Binding a greasy helical surface ringed with positive charge

The target is an acetyltransferase from Bacteroidales, and the site lies mostly on its N-terminal helices. The chemical problem is a mixed surface: leucines, isoleucines, Phe11 and tryptophans form a greasy face, while lysines and an arginine sit around and among them. A binder has to cover the first without wasting its charges on it, and answer the second without burying charge unpaired. The starting point was an 81-residue minibinder built largely of β-strands and rich in acidic residues.

Target sequence: MKLSRIKKLIFLHLQHLPMKSRGWRPTLCKWGGVNIKCPKKTFIGEDVIFDTNYPEDIVIEEGVRLTVGVRIVTHFMNPKTGSYDRGQVHVGKGAYIGMGTMVVKPVTIGEGAIVGAGAIVTKDIPSNEVWAGNPARFIRKR

Starting binder: GVEITIDDVTEDSDDNGTDYRVKMRLKDDDGDVYKIDVYIDRFYDKDNDDDDDDFVVYLFIYDDNGKLLDSDVEFKDPDDD

Predicted structure:
């Protein structure tokens, strides 16, 4: 295995240690390969899990809050076809992702969107909308 | 697949900051085993909010026999975006 990949995997596991959710954990995640645009303006809570195979497919804009227990997957086995799907998850500026949310499809979550706690995100979420539930659906505009 | 294990975490805190020492193992898909020592030094800045604390991470990557394969250092400082 390349030493550079080993270093990224190290950082993606170190981010689970107790540390500050703003600035610190996002910096470790960026060093681990997650495309975090501005770590010092990003909040990543405890127990957030990023895809370790393709962390670069996850784009986090400034001002985003990934709260406790959020999970973002960017590679997906289709059990009906056996094909391996891979796609980008883009979280727009200032979006708030409620605790325990799972992103399970390639999606764009728009600027200023709010995703309710425990949501299962399977579709794009427009800017400045509130979505929640399993599967997540529109609740209201901000 | 790739297996990563955290074998030990030691934390030492004082008024100036928190130091972590982490021992990890990694086994890759080819069965090669790596031993990793990680040192994280956090520096408290009394004029700074929590988001701007400095820290440095040292990595030492060894093969299964204890031979050093690589080392690295990464810095976060208040001037980074």
């Amino acid at each position: 295995m390349k030493l550079s990949r080993i270093k990224k995997l190290i950082f993606l596991h170190l981010q689970h240690l107790p540390m500050k959710s703003r600035g610190w954990r996002p910096t470790l995640c960026k060093w681990g390969g997650v495309n975090i645009k501005c770590p010092k303006k990003t909040f990543i809570g405890e127990d957030v899990i990023f895809d370790t195979n393709y962390p670069e497919d996850i784009v986090i804009e400034e001002g985003v809050r990934l709260t406790v227990g959020v999970r973002i997957v960017t590679h997906f086995m289709n059990p009906k076809t056996g094909s391996y799907d891979r796609g980008q998850v883009h979280v727009g500026k200032g979006a708030y992702i409620g605790m325990g949310t799972m992103v399970v499809k390639p999606v764009t979550i728009g600027e200023g969107a709010i995703v309710g706690a425990g949501a299962i995100v399977t579709k794009d979420i427009p800017s400045n909308e509130v979505w929640a539930g399993n599967p997540a659906r529109f609740i209201r505009k901000r | 697949g790739v297996e990563i294990t955290i074998d030990d975490v030691t934390e030492d805190s004082d008024d100036n900051g928190t130091d972590y020492r982490v021992k990890m193992r990694l086994k890759d898909d080819d069965g090669d085993v790596y031993k990793i020592d990680v040192y994280i030094d956090r520096f408290y800045d009394k004029d700074n909010d929590d988001d701007d604390d400095d820290f440095v991470v040292y990595l030492f990557i060894y093969d299964d026999n204890g031979k050093l394969l690589d080392s690295d250092v990464e810095f976060k400082d208040p001037d980074d975006d």

Every structure and every ranking here came from computation; no binding has been measured.

In the starting model, the binder's strands 2, 3 and 5 laid nonpolar side chains over the target's Leu14, Ile10, Ile6 and Trp31. Acidic residues near the edges, such as Asp70 and Asp72, faced the target's Lys7. Each step below was compared with the running best at that point.

1. The first step joined D28N/V38L/D51I/D81F, and it was expected to be a far weaker binder, so the starting design stayed the running best. Before the change, the binder's Asp28 hydrogen-bonded to the backbone of the target's Met1, and Val38 sat against Leu14. Asp51 had no lasting contact, and Asp81 only grazed the loop at Cys38 to Lys40. Afterwards the model settled on no reliable docking, so the contacts cannot show which mutation did the harm.

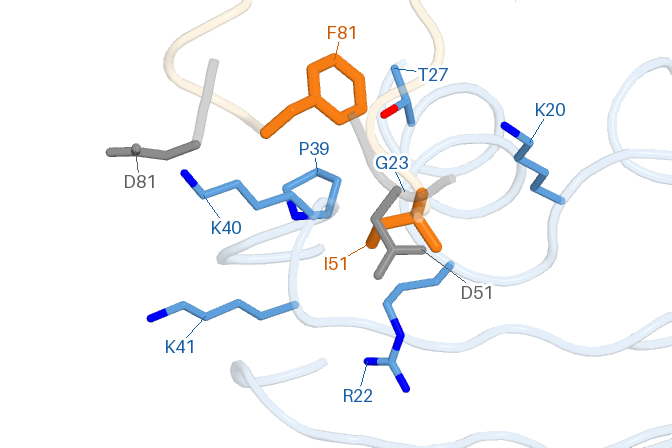
D81F and D51I, laid onto the earlier design's pose, with old side chains gray, new ones orange and target residues, including Lys20, Thr27 and Lys40, blue. The close-ups each come from a single predicted structure, whose polar contacts are dashed; the text counts only contacts that most of the models share.

2. Next came R42I/F55M on the starting design, with no real change in predicted binding; the running best stood. Arg42 had lain against the target's Trp24, close to the like-charged Lys20; Ile42 touched Met19 and Ser21 instead. Met55 kept all of Phe55's contacts with Trp24, Thr27, Leu28 and Trp31, probably because both side chains are large and nonpolar.

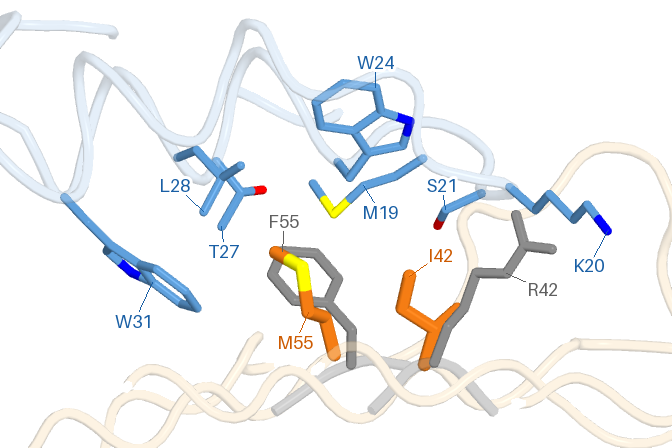
R42I and F55M beside the target's Met19, Ser21, Trp24 and Trp31.

3. The step Y20H/M24L/D50S/F75M made a poorer predicted binder, and the running best was kept. Tyr20 had hydrogen-bonded to the backbone of the target's Pro18, whereas His20 rested on Trp24. Leu24 still covered Ile10, Ser50 lost Asp50's contact with Lys20, and residue 75 merely grazed Trp31 either way. Losing the Tyr20 hydrogen bond may have contributed, though four mutations moved together.

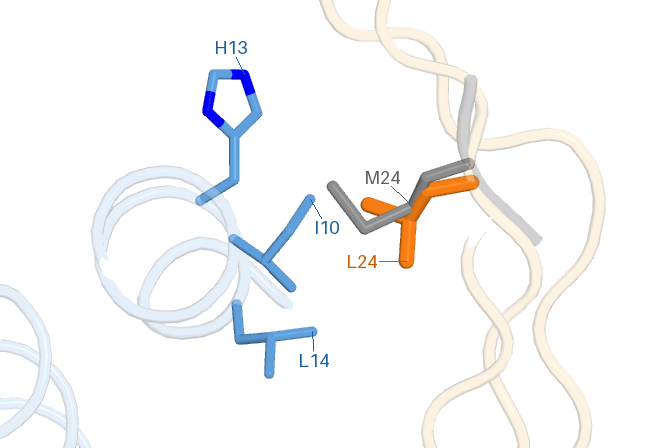
M24L beside the target's Ile10, His13 and Leu14.

4. With Y20A/Y34F/D50H/I61F, the modelled interface deteriorated badly, and the running best did not move. Ala20 lost the hydrogen bond to Pro18's backbone and barely reached Met19. Phe34 no longer held Tyr34's contact with Ile6, and His50 gave up Lys20. Phe61 did keep Leu3, Lys7 and Ile10, and added Ile6. A likely factor is that alanine's side chain cannot hydrogen-bond, but the blame cannot be divided.

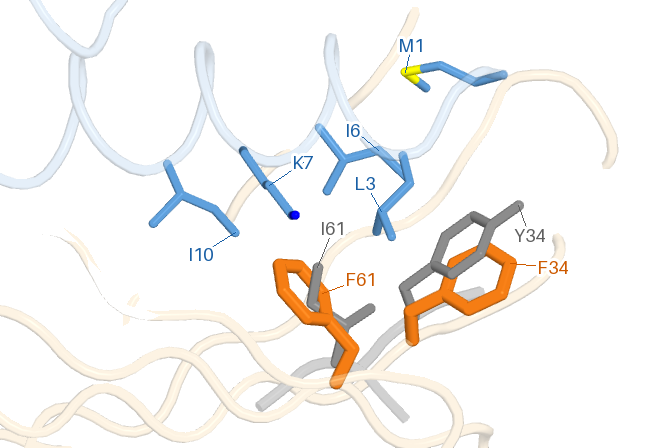
Y34F and I61F beside the target's Met1, Leu3, Ile6, Lys7 and Ile10.

5. A single mutation, E74Y, was a better predicted binder and became the running best. Glu74 and Tyr74 both lay against the target's Phe11 and Trp31, so the partners were the same and only the chemistry differed. The gain plausibly came from taking a negative charge off a greasy, aromatic patch.

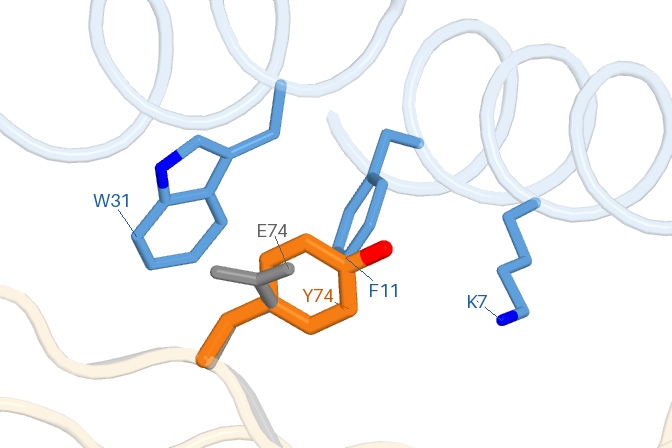
E74Y beside the target's Lys7, Phe11 and Trp31.

6. On the Tyr74 design, M24Q/D50R/F55Y/D70Y was expected to be a far weaker binder, and it was not carried forward. Gln24 lost Ile10 but kept Leu14, while Arg50 only skimmed Lys20. Tyr55 held on to Trp24 alone, out of the four residues that Phe55 had covered. Tyr70 hydrogen-bonded to Lys7 where Asp70 had formed a salt bridge. Polar groups placed over a nonpolar surface may explain part of the drop.

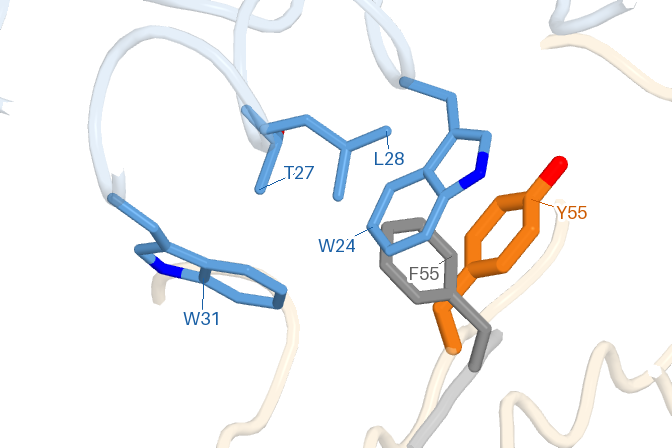
F55Y beside the target's Trp24, Thr27, Leu28 and Trp31.

7. R42Q/Y74N left predicted binding roughly level, and the running best remained the Tyr74 design. Gln42 exchanged Trp24 for Ser21, and Asn74 still touched Phe11 and Trp31. Elsewhere the binder's Glu11 gained a salt bridge with Lys20, while Leu59 and Ile61 both let go of Ile10. Asn74, like Tyr74, is uncharged, which may be why the loss of the ring cost so little here.

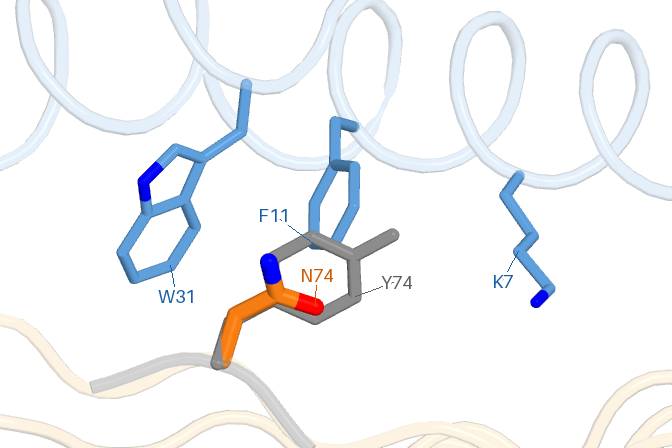
Y74N beside the target's Lys7, Phe11 and Trp31.

8. V38Y/Y74V made a far poorer predicted binder, and the running best was retained. Val38 had filled a place against the target's Leu14, and Tyr74 had covered Phe11 and Trp31. With both replaced, no dependable arrangement of the complex emerged. Tyrosine's extra bulk at position 38 is a possible cause, but the contacts cannot separate it from the change at 74.

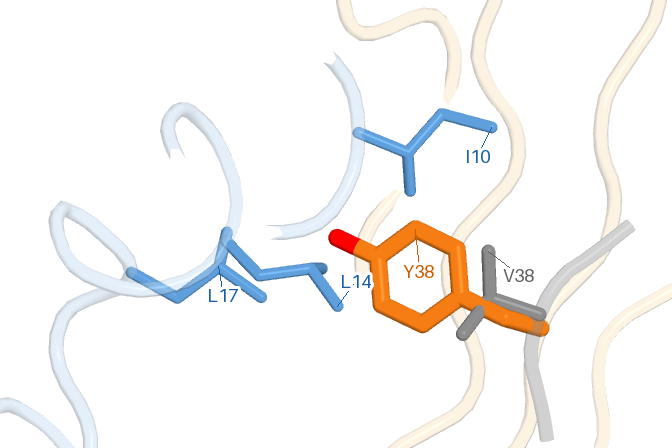
V38Y beside the target's Ile10, Leu14 and Leu17.

9. In the step I4N/D72W, the modelled interface again deteriorated sharply, leaving the running best in place. Asn4 still touched the target's His13, as Ile4 had. Trp72 lay on Leu3 and Lys7 but ended Asp72's salt bridge with Lys7, and the neighboring Asp70 lost its salt bridge to the same lysine. Leaving that positive charge without an acidic partner is a reasonable suspect.

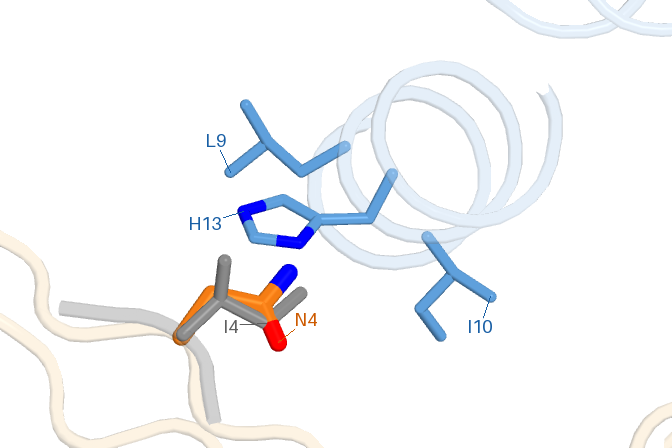
I4N beside the target's Leu9, Ile10 and His13.

10. L59H/D70M was expected to be a far weaker binder, and the Tyr74 design stayed ahead. His59 kept only Lys7, giving up the target's Ile10 and Phe11, which Leu59 had covered. Met70 touched Leu3 and Lys7 but could not form Asp70's salt bridge. Greasy contact was lost at one position and charge pairing at the other, and either could account for the fall.

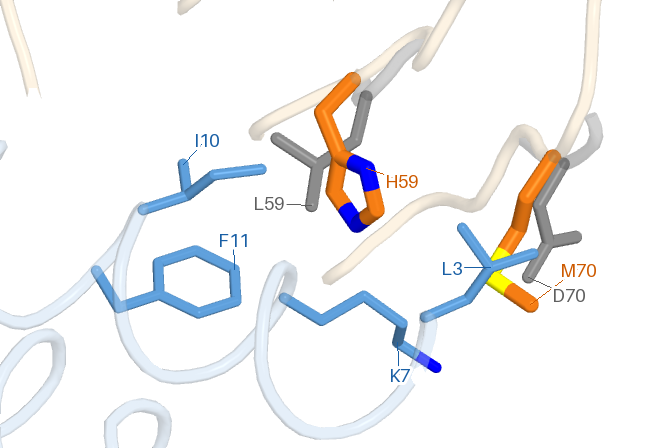
L59H and D70M beside the target's Leu3, Lys7, Ile10 and Phe11.

11. V22F/D51N brought no meaningful shift in predicted binding, so the running best held. Phe22 kept Val22's contact with the target's Leu14 and added Leu17, yet Ile61 lost Ile10. Residue 51 was marginal throughout, moving from the edge of Arg22 to the edge of Lys20. The extra nonpolar contact may simply have been offset by the one lost.

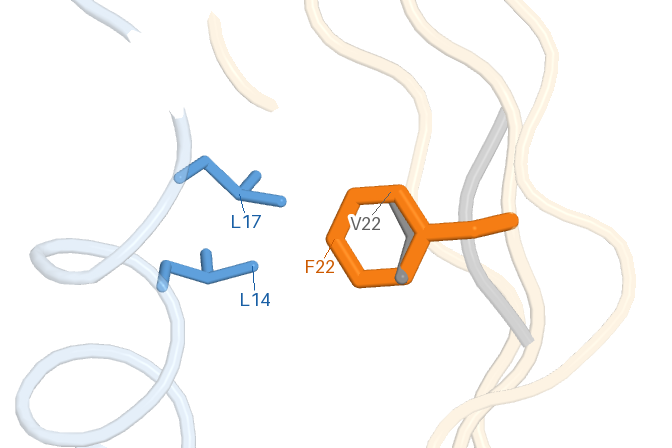
V22F beside the target's Leu14 and Leu17.

12. V2L/I61E/L69Y/D81L was a poorer predicted binder, and it was set aside. Leu2 moved from Met1 to Leu9, while Tyr69 lost Leu3 and Leu81 lost Pro39. Glu61 dropped Ile10 and barely met Lys7. A charged side chain probably suits that nonpolar spot badly, even with a lysine nearby, although the other mutations may share the cost.

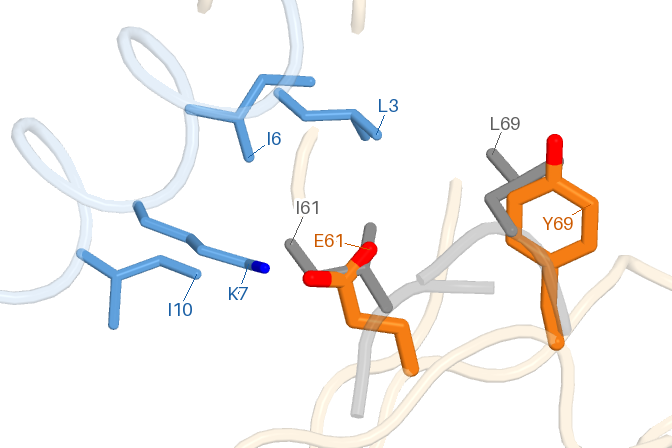
I61E and L69Y beside the target's Leu3, Ile6, Lys7 and Ile10.

13. D51F, tried alone, was predicted to bind about as well as the running best, which did not change. Asp51 had skimmed the target's Arg22, and Phe51 skimmed Lys20. With so little contact before or after, a small effect is unsurprising.

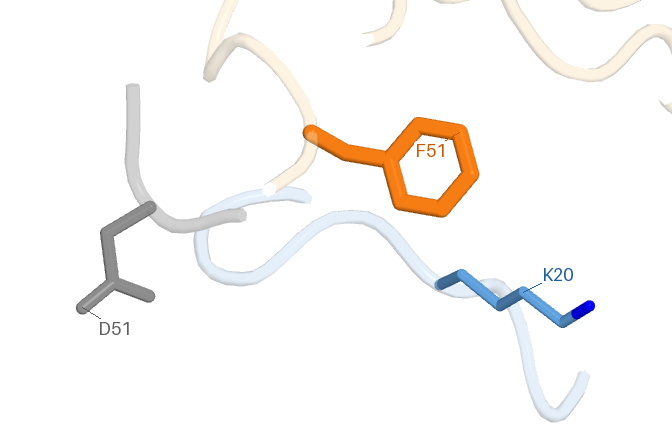
D51F beside the target's Lys20, with the old binder laid onto the new pose.

14. R42I/D50P also came out level, and the Tyr74 design remained the running best. Ile42 left Trp24 for Ser21, and Pro50 stayed at the margin near Ser21 and Arg22. Glu11 gained a salt bridge with Lys20, perhaps helped by the removal of a competing positive charge at position 42.

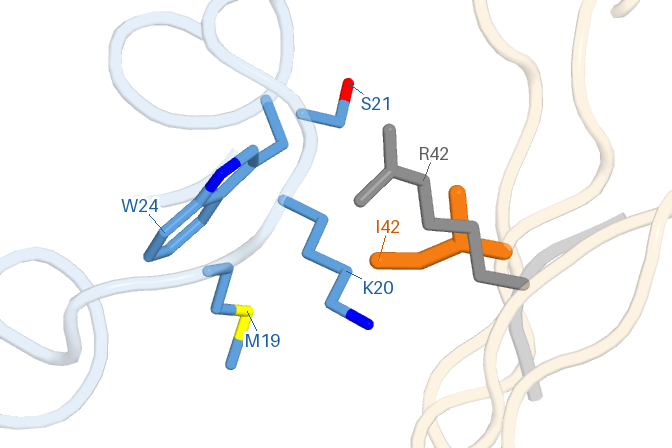
R42I beside the target's Met19, Lys20, Ser21 and Trp24.

15. L59I/K76R was expected to be a stronger binder, and both mutations entered the running best. Ile59 kept the target's Ile10 and Phe11 while releasing Lys7. Arg76 kept Lys76's contact with Thr27 and added Trp31. Arginine's broader side chain may have helped, but the two changes were never tested apart.

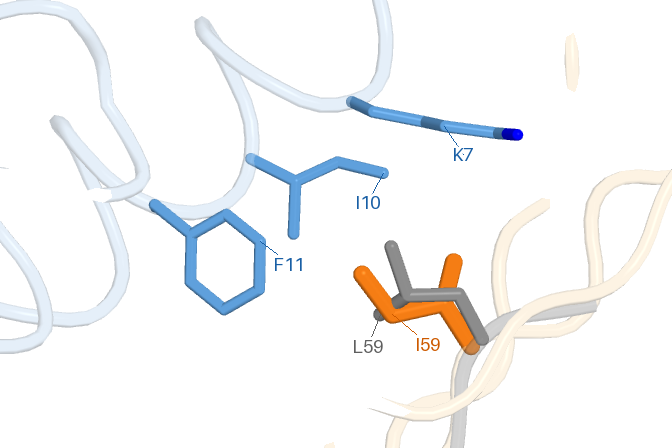
L59I beside the target's Lys7, Ile10 and Phe11.

16. F55M returned, now alone and on the updated design, and again predicted binding hardly moved; Phe55 was kept. Met55 held Trp24, Thr27 and Trp31 but lost Leu28. Arg76 gained a hydrogen bond to Thr27. Methionine seems greasy and long enough to stand in for phenylalanine here.

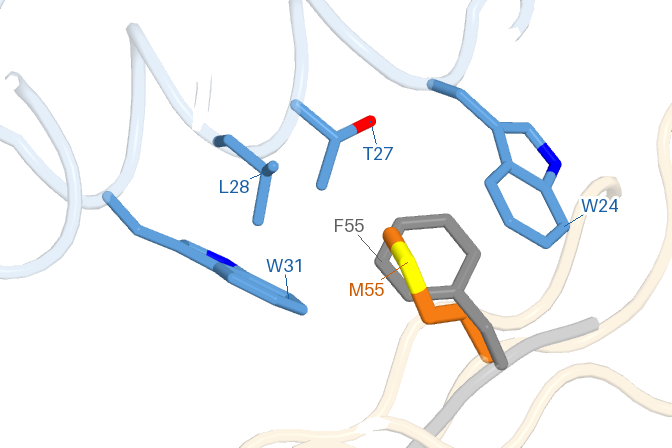
F55M beside the target's Trp24, Thr27, Leu28 and Trp31.

17. F75L made no appreciable difference to the modelled interface, and the running best stayed put. Both side chains just grazed the target's Trp31, so there was little contact to gain or lose.

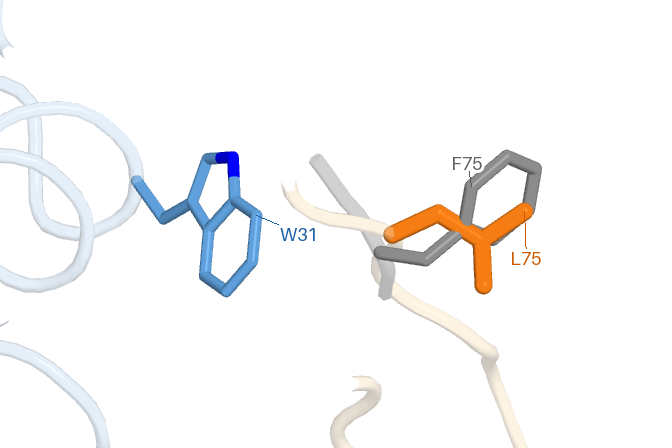
F75L beside the target's Trp31.

18. R42I/D51Y/F75R/D81N was a better predicted binder and replaced the running best. Ile42 took up Met19 and Ser21 in place of Trp24, and Tyr51 settled on Lys20, where Asp51 had held nothing steadily. Arg75 still only grazed Trp31. Asn81 formed a backbone-to-backbone hydrogen bond with Lys40. Glu11 also gained a salt bridge with Lys20. Easing the positive charge near Lys20 may have helped, but the gain belongs to the set.

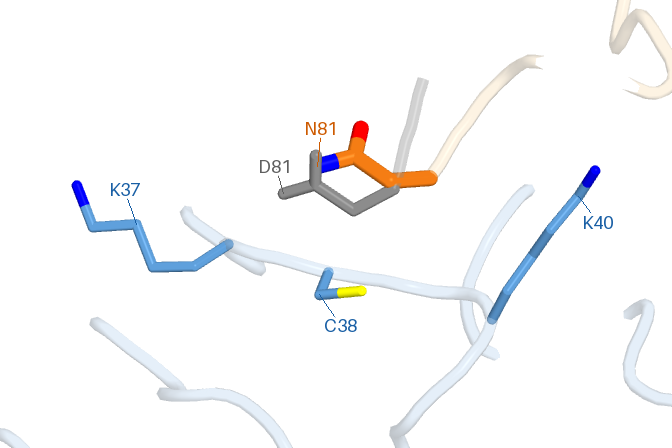
D81N beside the target's Lys37, Cys38 and Lys40.

That design was the overall best. It carries R42I, D51Y, L59I, E74Y, F75R, K76R and D81N, and is expected to be a far stronger binder than the starting one.

Final binder: GVEITIDDVTEDSDDNGTDYRVKMRLKDDDGDVYKIDVYIDIFYDKDNDDYDDDFVVYIFIYDDNGKLLDSDVYRRDPDDN

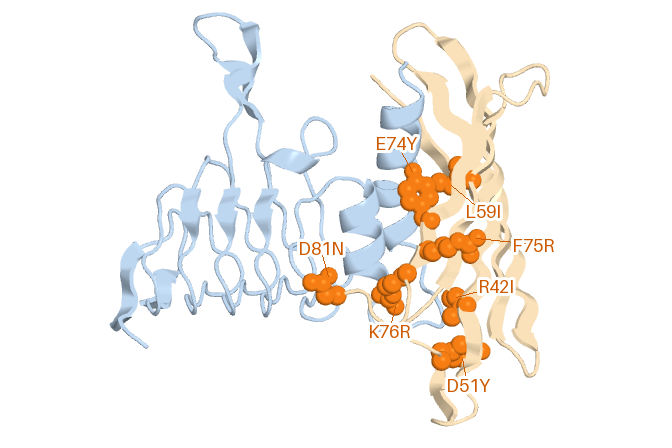
The whole final complex, with the target pale blue, the binder pale orange and the side chains that differ from the start shown as orange spheres.

What does this target want from a binder? The predictions favor a nonpolar center. Positions 24, 55, 59 and 61 face Ile10, Phe11, Trp24 and Trp31 and their neighbors, and call for greasy side chains. Phenylalanine and methionine served about equally at 55; isoleucine sat in the improved pair at 59. Polar or charged replacements at these four positions appeared only in steps that lost ground, though always with other mutations. Position 74, over Phe11 and Trp31, favors an uncharged residue: tyrosine beat glutamate on its own, and asparagine held level in a pair.

Around that center, the predictions favor acids where they can pair with lysine. Asp70 and Asp72 answer Lys7, and every step that replaced either one fell far behind, always in company. Glu11 can answer Lys20, and position 42 does well without a positive charge beside that lysine. Tyr20 is worth keeping for its hydrogen bond to the target's loop backbone, with the same caution about combined mutations. Arg76 reaches Thr27, Trp31 and nearby backbone, and looks useful though not proven alone.

Positions 50, 51 and 75 touch the target lightly and tolerated several residues, so they offer less leverage. What to avoid, on these predictions, is charge set against the greasy center, lysines left without acidic partners, and changes at Val38, where both replacements came in steps that lost the modelled complex altogether.